Client: My target is a cytochrome b5-like heme/steroid binding domain-containing protein: MSDAQKPERTRPRFAPKEPIELDPPQSTPISREFLAQCNGAEGSQQGNRLLIAIRGKVFDVTRNQDAYGPGKGYNIFCGSEASRALALTSLERKDVEGDLEGKLDDLTPEQIQTLVDWETFFGYRYNVVGLLEGSAFL

My starting binder is a nanobody: QVQLQESGGGLVQPGGSLRLSCAASGSISDDKPDGWYRQAPGKQRELVAAINDNTPAMYADSVKGRFTISRDNAKNTVYLQMNSLKPEDTAVYYCTAKHTPDQDDYWGQGTQVTVSS

Computed backbone of the complex, before any changes:
Amino acid sequence: MSDAQKPERTRPRFAPKEPIELDPPQSTPISREFLAQCNGAEGSQQGNRLLIAIRGKVFDVTRNQDAYGPGKGYNIFCGSEASRALALTSLERKDVEGDLEGKLDDLTPEQIQTLVDWETFFGYRYNVVGLLEGSAFL
Amino acid sequence: QVQLQESGGGLVQPGGSLRLSCAASGSISDDKPDGWYRQAPGKQRELVAAINDNTPAMYADSVKGRFTISRDNAKNTVYLQMNSLKPEDTAVYYCTAKHTPDQDDYWGQGTQVTVSS
């Protein structure tokens, strides 16, 4: 049973070692203003939630404070449409700021595949709690 | 509590290479990135590289293409391979630790990297 001791080789790419039970995806419209409040910031009305938009789908990553919580390495994605930063493998705030949707035309097919891989990774782990209003990806 | 021991720093000429190691005691989850920060004198600490087991590694622009983060799960160790080093890379390098829910980030003493002619 050597493959059972190395489950990565026998399960879908990017799937977690233990399957995570997810809620059905929601289509609730989420405004950019609401999304922006969901980054764990102290004093925010929505500071107890950590939300990330990827290709217009809004993922709730709140259960993973160690990766996405305030001060953590991936917190820069929270409250934002992170598609460009994920495609570029970028930890730079400039790649999550402003109207970056649709600004993927300069990316290589490999960078777009990286974005798809991240979206797949998120899809195995986090609930989709809504759709970002006005997203060009939808 | 995770305990971290950074090593592998030193003095190197521009263009040189170093490999930093971070041995962690305690569990490392494939859902939680490990990473490397650096802090140069008089500057704020910056995240330079992060990795999950199952996703592409993420980098700051200043090191992309020159630094590679990797993990050896059997040794519970995270590495930072630093190539084409520049004087601007001079800093104390810290690996990140898993963090208790209500506390600040955990930092060891770090390992000094000095890039000088």
């Amino acid at each position: 049973m050597s493959d059972a001791q190395k489950p990565e080789r026998t399960r879908p790419r990017f799937a977690p070692k233990e399957p995570i039970e997810l809620d059905p995806p929601q289509s609730t419209p989420i405004s950019r203003e609401f999304l922006a409040q969901c980054n764990g910031a102290e004093g925010s009305q929505q500071g107890n939630r950590l939300l990330i938009a990827i290709r217009g789908k809004v993922f709730d990553v709140t259960r993973n404070q160690d990766a996405y919580g305030p001060g953590k390495g991936y917190n820069i994605f929270c409250g934002s449409e992170a598609s460009r930063a994920l495609a570029l493998t970028s930890l730079e705030r400039k790649d999550v700021e402003g109207d970056l949707e649709g600004k993927l035309d300069d990316l290589t097919p490999e960078q777009i595949q990286t974005l798809v891989d991240w979206e797949t990774f998120f899809g195995y782990r986090y609930n989709v709690v809504g759709l970002l209003e006005g997203s060009a990806f939808l | 509590q995770v305990q971290l021991q950074e090593s592998g720093g030193g003095l190197v000429q521009p263009g040189g290479s170093l490999r930093l190691s971070c041995a962690a005691s305690g569990s490392i989850s494939d859902d939680k990135p490990d990473g490397w920060y650096r802090q140069a004198p008089g500057k704020q600490r910056e995240l330079v590289a992060a990795i999950n087991d199952n996703t592409p590694a993420m980098y700051a622009d200043s090191v992309k293409g020159r630094f590679t983060i990797s993990r050896d799960n059997a040794k519970n160790t995270v590495y930072l391979q630093m190539n084409s080093l520049k004087p601007e890379d001079t800093a104390v390098y810290y690996c990140t630790a898993k963090h208790t829910p209500d506390q600040d980030d955990y930092w060891g003493q770090g390992t000094q990297v000095t890039v000088s002619s």

How does it sit on the target?

Consultant: All structures and binding effects here are computed predictions, with no measurements behind them. Numbering runs sequentially along each chain, not by an antibody scheme.

In the binder's CDR2, Met58 nestles among target Tyr74, Phe77, Leu86, Thr89, Ser90, Leu91 and Trp118, while Tyr59 forms backbone-to-backbone hydrogen bonds with target Thr89 and Leu91. CDR1 meets a polar patch around target Arg63, Asn64 and Asp66. From the framework, Leu47 rests on target Gly73 and Leu91, and Asp61 pairs with target Lys94.

Client: Binder Ala57 only grazes target Thr89. Does threonine in its place reduce affinity?

Consultant: Yes, predicted affinity falls sharply, and the variant has no reliable pose. Threonine branches close to the backbone and might disturb this stretch, but alanine's faint contact doesn't explain the loss.

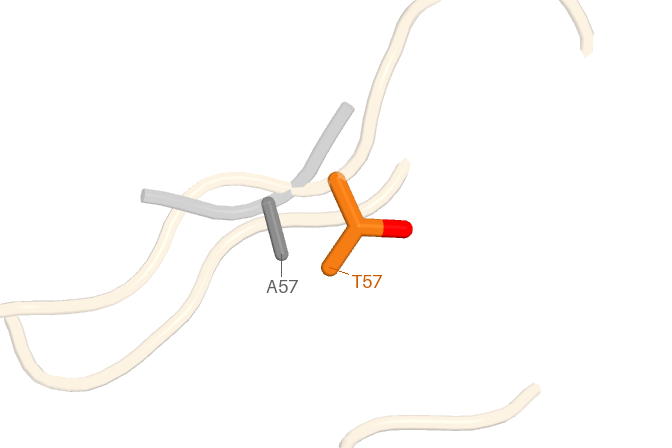
Threonine in place of Ala57, with the old side chain gray and the new one orange; target residues, blue in close-ups, are too distant to appear here. Throughout, dashed lines are the polar contacts of just the one model drawn; some don't hold up in repeat predictions, and the text doesn't count them.

Client: Next come glutamates in place of Asp30 and Asp31, arginine in place of Met58 and tyrosine in place of Asp105. Asp30 touches target Lys17; Asp31 binds target Arg63, Arg125 and Asn64; Met58 fills its pocket; and Asp105 brushes target Lys72. Does this weaken the interaction?

Consultant: Yes, it is predicted to weaken greatly, with no dependable placement. A charged arginine in a largely hydrophobic pocket is a plausible cause, though four simultaneous substitutions prevent assigning blame.

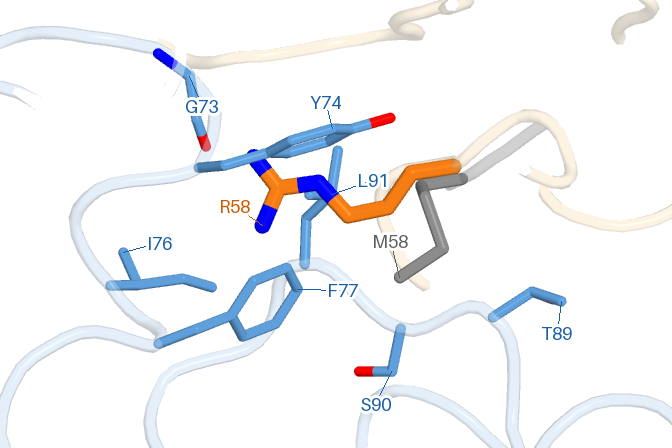
Arginine in place of Met58, overlaid on the earlier pose near target Tyr74, Phe77 and Leu91.

Client: Binder Thr55 leans on target Trp118 and Phe121, and Tyr59 makes those backbone bonds. Does a variant with valine in place of Thr55 and aspartate in place of Tyr59 hold on more tightly?

Consultant: Seemingly not; its modelled grip loosens badly, and its position becomes uncertain. Aspartate may support the paired backbone less well, but valine's effect can't be separated out.

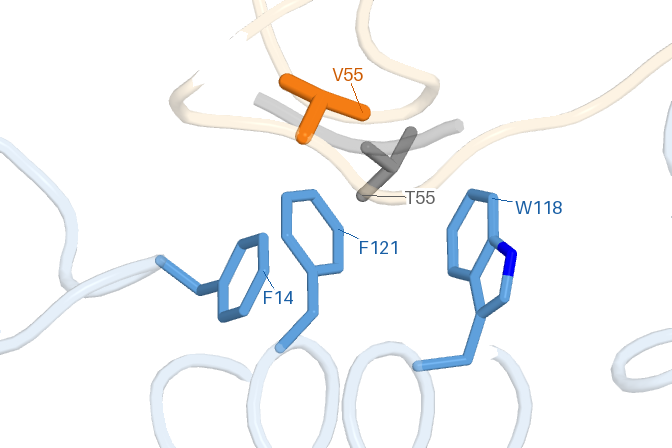
Valine in place of Thr55, with target Phe14, Trp118 and Phe121.

Client: Binder Pro33 lies against target Ala67 and Tyr74. Would ordering methionine in its place give me a better binder?

Consultant: Yes, a better binder is predicted. Methionine keeps both contacts and adds target Gly73, probably because its longer, flexible side chain covers more of that surface. This becomes the template, the design that further substitutions build on.

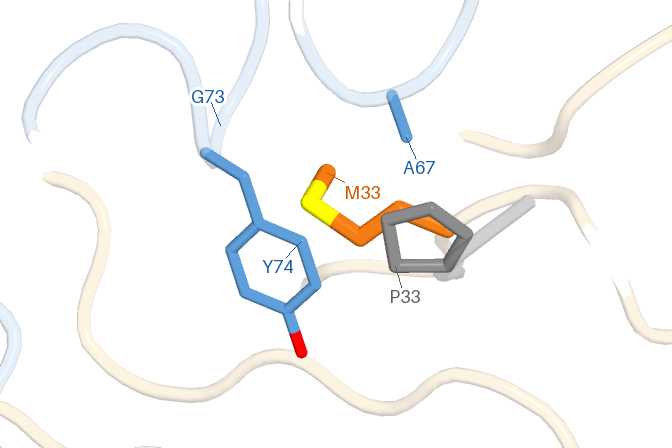
Methionine in place of Pro33, with target Ala67, Gly73 and Tyr74.

Client: Here too, Ala57 just skims target Thr89. Would threonine in its place be preferred over the template?

Consultant: No, the template is expected to bind far better. Again no trustworthy pose emerges, so Met33 doesn't rescue this substitution.

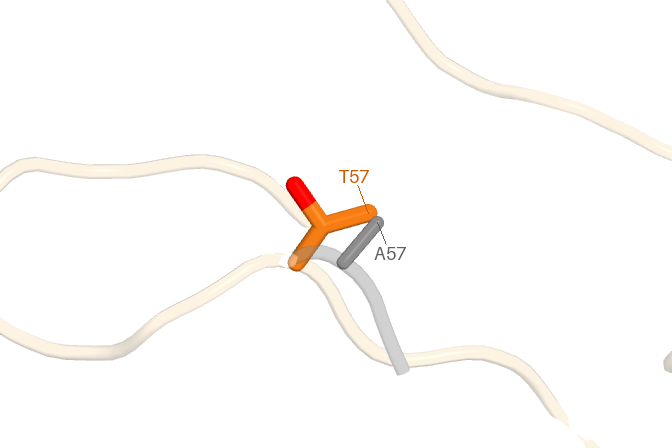
Threonine in place of Ala57, with no target residue near enough to show.

Client: What about glutamate in place of Asn54, which grazes target Phe14, with leucine in place of Pro56, which contacts target Thr114 and Trp118? Is the effect on affinity positive, negative or null?

Consultant: Positive, and large, in the predictions. Glu54 forms salt bridges with target Arg9 and Arg11 and lies against Phe14 and Phe121. Leu56 meets target Phe14, Asp117, Trp118 and Phe121. Binder Asn52 also gains target Phe121, while binder Thr55 loses its aromatic contacts. An acid beside arginines and a leucine among aromatic rings both seem well matched, though neither earns sole credit. Both enter the template.

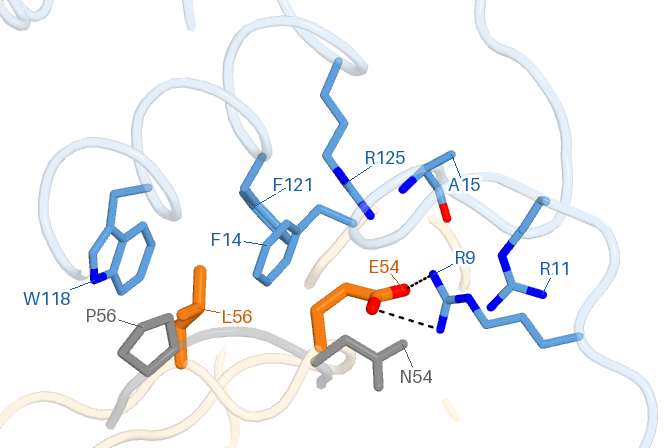
Leucine in place of Pro56 and glutamate in place of Asn54, with target Arg9, Arg11, Phe14, Trp118 and Phe121.

Client: Binder Ala57 now lightly touches target Thr89 and Trp118. Does threonine in its place reduce affinity in this setting?

Consultant: Yes, it reduces computed affinity. Threonine makes the same faint contacts, and binder Asp30 gains contacts with target Pro16 and Lys17, so the interface offers no clear explanation.

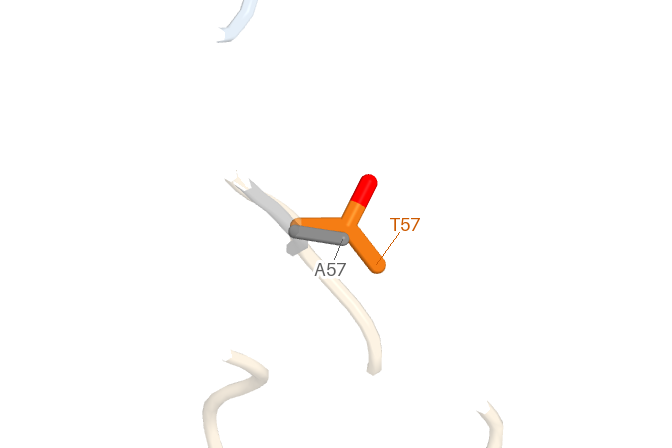
Threonine in place of Ala57, with no target residue within drawing range.

Client: Consider glutamate in place of Asp31, valine in place of Ile51, tyrosine in place of Leu56 and glycine in place of Tyr59. Asp31 now engages target Arg63, Asn64, Phe121 and Tyr126; Ile51 brushes target Tyr74; Leu56 occupies the aromatic patch; and Tyr59 pairs with the target backbone. Does this weaken the interaction?

Consultant: Yes, the modelled interaction weakens severely, leaving no credible pose. Glycine could loosen the paired backbone, or tyrosine could crowd the patch, but no substitution is isolated.

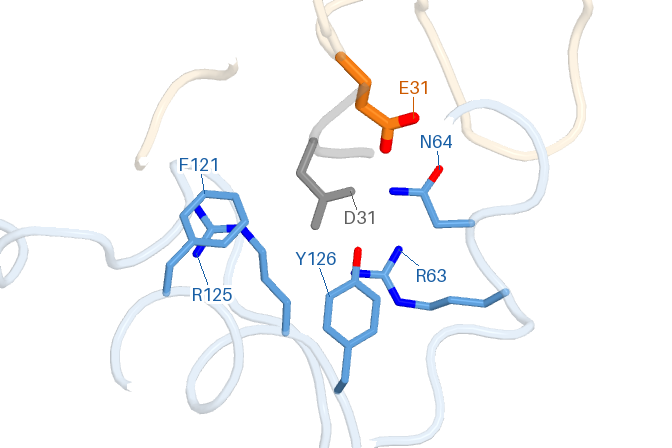
Glutamate in place of Asp31, overlaid on the earlier pose near target Arg63, Asn64 and Tyr126.

Client: Another variant has histidine in place of Asp30, glutamate in place of Asp31, isoleucine in place of Leu56 and glycine in place of Asp102. Asp30 pairs with target Arg63, Asp31 and Leu56 sit as before, and Asp102 has no stable partner. Does it hold on more tightly?

Consultant: Seemingly not; its predicted grip is much looser. His30 and Glu31 find no lasting contacts, Ile56 misses target Phe121, and Gly102 only grazes target Asp66. Binder Met33 also loses target Gly73 and Tyr74. Losing both salt bridges to target Arg63 probably contributes, alongside the reduced packing.

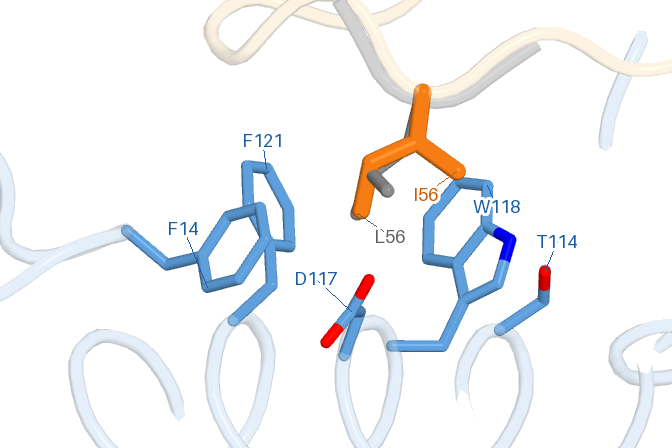
Isoleucine in place of Leu56, with target Phe14, Asp117, Trp118 and Phe121.

Client: Binder Lys32 currently has no steady partner, and Met58 sits in its pocket. Would ordering tyrosine in place of Lys32 and leucine in place of Met58 give me a better binder?

Consultant: No, an equivalent one is predicted, so the template stays. The pose shifts, with Tyr32 against target Arg125 and Leu58 against target Tyr74, Phe77, Thr89, Leu91 and Trp118. Binder Glu54 loses target Arg11 and Phe121. Leucine seems an adequate hydrophobic filler, and the gains and losses may cancel.

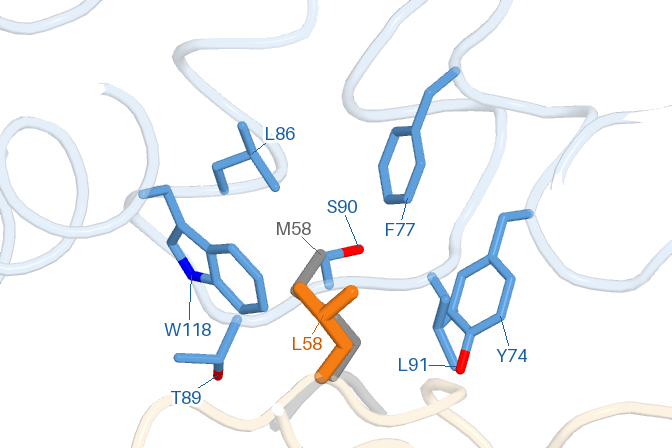
Leucine in place of Met58, with target Tyr74, Phe77, Leu91 and Trp118.

Client: Take leucine in place of the unengaged Lys32, arginine in place of Leu56 on the aromatic patch, valine in place of Met58 in the pocket, and phenylalanine in place of the backbone-paired Tyr59. Would that be preferred over the template?

Consultant: No, the template is computed to bind far better, and the variant can't be placed reliably. Arginine may suit the patch poorly and valine may be too short for the pocket, though these remain inferences.

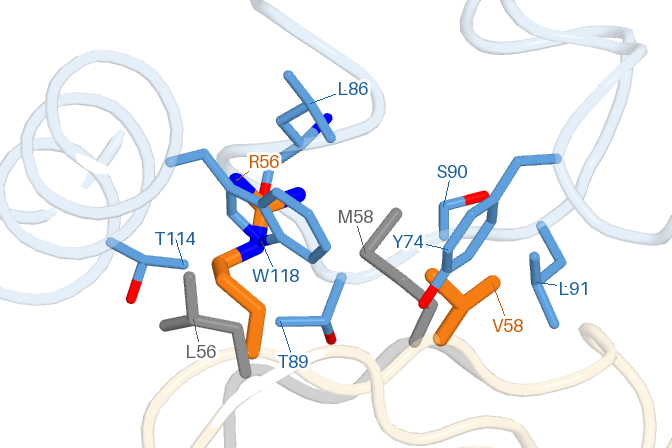
Valine in place of Met58 and arginine in place of Leu56, overlaid on the earlier pose near target Tyr74, Leu91 and Trp118.

Client: Binder Asn52 rests on target Phe121, and Asp53 skims target Phe121 and Arg125. With tyrosine in place of Asn52 and glutamate in place of Asp53, is the effect positive, negative or null?

Consultant: Strongly negative, by prediction. Tyr52 contacts target Phe121 and Arg125, and Glu53 forms a salt bridge with that arginine. But the pose shifts, and binder Glu54 loses its bridges to target Arg9 and Arg11. The larger side chains may gain local contacts at the expense of the loop's overall fit.

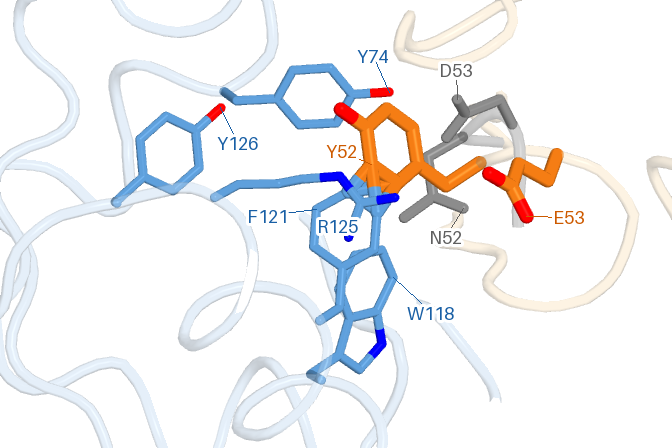
Tyrosine in place of Asn52 and glutamate in place of Asp53, with target Trp118, Phe121 and Arg125.

Client: Next are threonine in place of Asp31, asparagine in place of Lys32, histidine in place of Ala57 and arginine in place of Asp102. Asp31 has its network around target Arg63, Ala57 has only light contacts, and the others have nothing steady. Does this reduce affinity?

Consultant: Yes, expected affinity drops. Thr31 merely brushes target Asn64, His57 lies on target Thr89, and Asn32 and Arg102 stay unengaged. Binder Asp105 also comes near the like-charged target Asp66. The lost network and that repulsion could both matter.

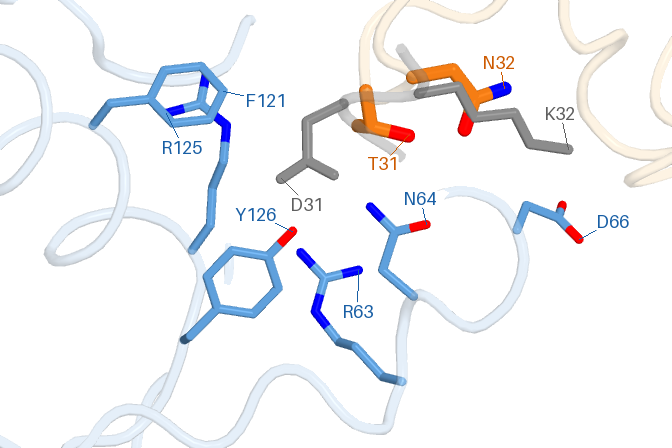
Threonine in place of Asp31 and asparagine in place of Lys32, with target Arg63, Asn64 and Asp66.

Client: Suppose we have glutamate in place of Asp30, asparagine in place of Asp31, proline in place of Leu56 and threonine in place of Asp102. The first two aspartates pair with target Arg63, Leu56 covers the aromatic patch, and Asp102 is free. Does this weaken the interaction?

Consultant: Yes, it weakens drastically in the predictions, with no convincing pose. Removing a charge beside target Arg63 while giving up leucine's packing may undermine two areas at once.

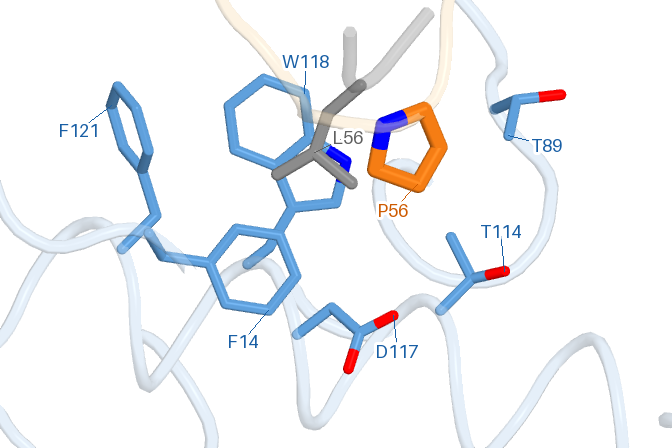
Proline in place of Leu56, with target Phe14, Asp117, Trp118 and Phe121.

Client: Does a variant with just aspartate in place of Asn52, the neighbor of target Phe121, hold on more tightly?

Consultant: Seemingly not; its computed grip loosens. Asp52 hydrogen-bonds to target Tyr74 and touches Trp118 and Phe121, yet binder Glu54 loses target Arg9, Arg11 and Phe14. Both variants altering position 52 lose those salt bridges, suggesting that asparagine helps position the loop.

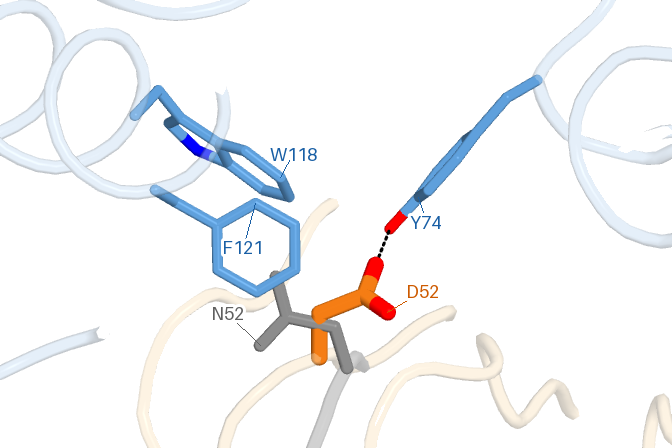
Aspartate in place of Asn52, with target Tyr74, Trp118 and Phe121.

Client: How about tyrosine in place of Lys32 and, in CDR3, asparagine in place of Lys98, glycine in place of Gln103 and glutamate in place of Asp105? None of the four has a stable target contact. Would ordering that give me a better binder?

Consultant: Yes, a better binder is expected, and it becomes the template. Glu105 lies against target Asp66 with a backbone hydrogen bond. Asn98 and Gly103 lightly touch the same region, while Tyr32 has no steady partner. As the pose shifts, binder Met33, Tyr37 and Leu47 gain target Trp118, Gly73 and Tyr74, respectively, although Met33 loses target Gly73 and Glu54 loses target Arg11 and Phe121. Bringing in CDR3 and more framework may explain the gain, which belongs to the whole set.

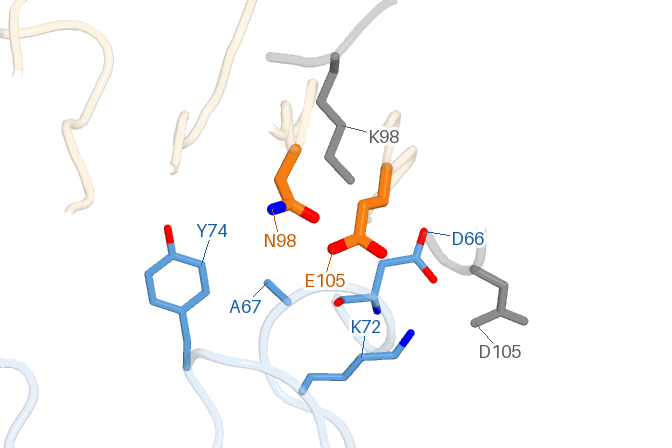
Asparagine in place of Lys98 and glutamate in place of Asp105, with the old binder overlaid on the new pose near target Asp66, Ala67, Lys72 and Tyr74.

Client: Binder His99 makes no lasting contact. Would serine in its place be preferred over this template?

Consultant: No; neither is predicted to bind better, so histidine stays. Ser99 makes a backbone hydrogen bond with target Asn64, and its neighbors add contacts. Such polar bonds may do little more than replace bonds to water.

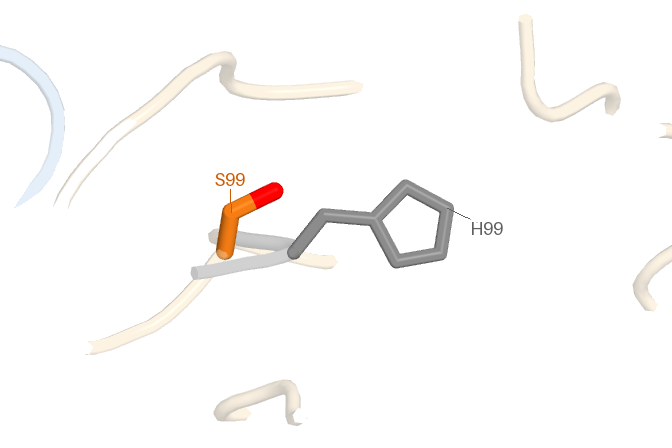
Serine in place of His99, with no target residue close enough to draw.

Client: Binder Met58 contacts target Phe77, Leu86, Thr89, Ser90, Leu91 and Trp118. Is the effect of leucine in its place, alone, positive, negative or null?

Consultant: Essentially null, as modelled, and methionine stays. Leucine loses target Leu86 and Ser90 but keeps the rest, apparently preserving enough hydrophobic packing.

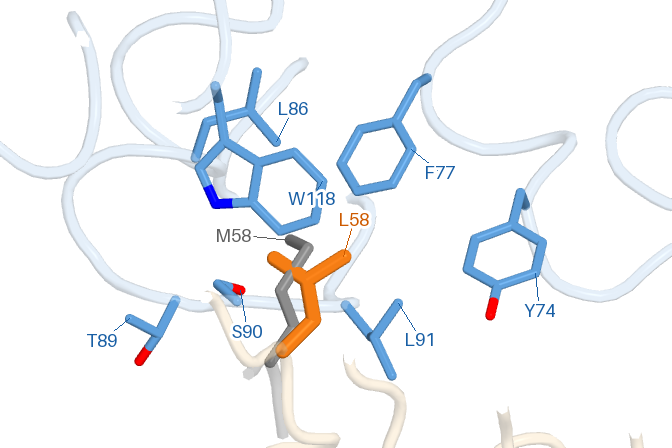
Leucine in place of Met58, with target Phe77, Leu86, Ser90, Leu91 and Trp118.

Client: Which design is best overall?

Consultant: The current template, predicted to bind far better than the start, with a confidently modelled interface. It carries Tyr32, Met33, Glu54, Leu56, Asn98, Gly103 and Glu105: QVQLQESGGGLVQPGGSLRLSCAASGSISDDYMDGWYRQAPGKQRELVAAINDETLAMYADSVKGRFTISRDNAKNTVYLQMNSLKPEDTAVYYCTANHTPDGDEYWGQGTQVTVSS

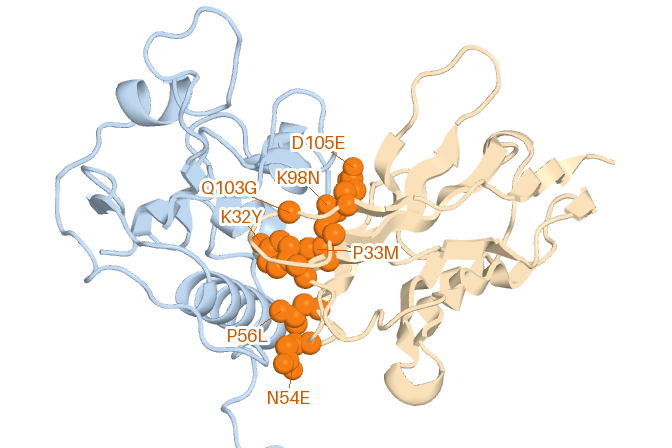
The final complex, with the target pale blue, the binder pale orange and side chains that differ from the start as orange spheres.

Client: What does this target want from a binder?

Consultant: The predictions favor a hydrophobic core in CDR2: methionine or leucine at binder position 58 for the pocket around target Phe77, Leu91 and Trp118, and leucine at 56 against target Phe14 and Trp118. Around that, they favor keeping Tyr59 with its backbone pairing, a small alanine at 57 and asparagine at 52. Methionine at 33 extends the packing to target Tyr74, alongside framework Leu47.

At the rim, they favor binder acids facing target arginines: Glu54 with Arg9, Asp53 with Arg125 and Asp102 with Arg63. CDR3 also lies against target Asp66 through Glu105.

They disfavor threonine at 57 and aspartate at 52. With less certainty, because the substitutions come in groups, they also argue against arginine at 56 or 58 and against replacing Tyr59 or Asp31, although Asp31 is no longer among the final contacts. Above all, they favor adding contacts that preserve the fit of CDR2.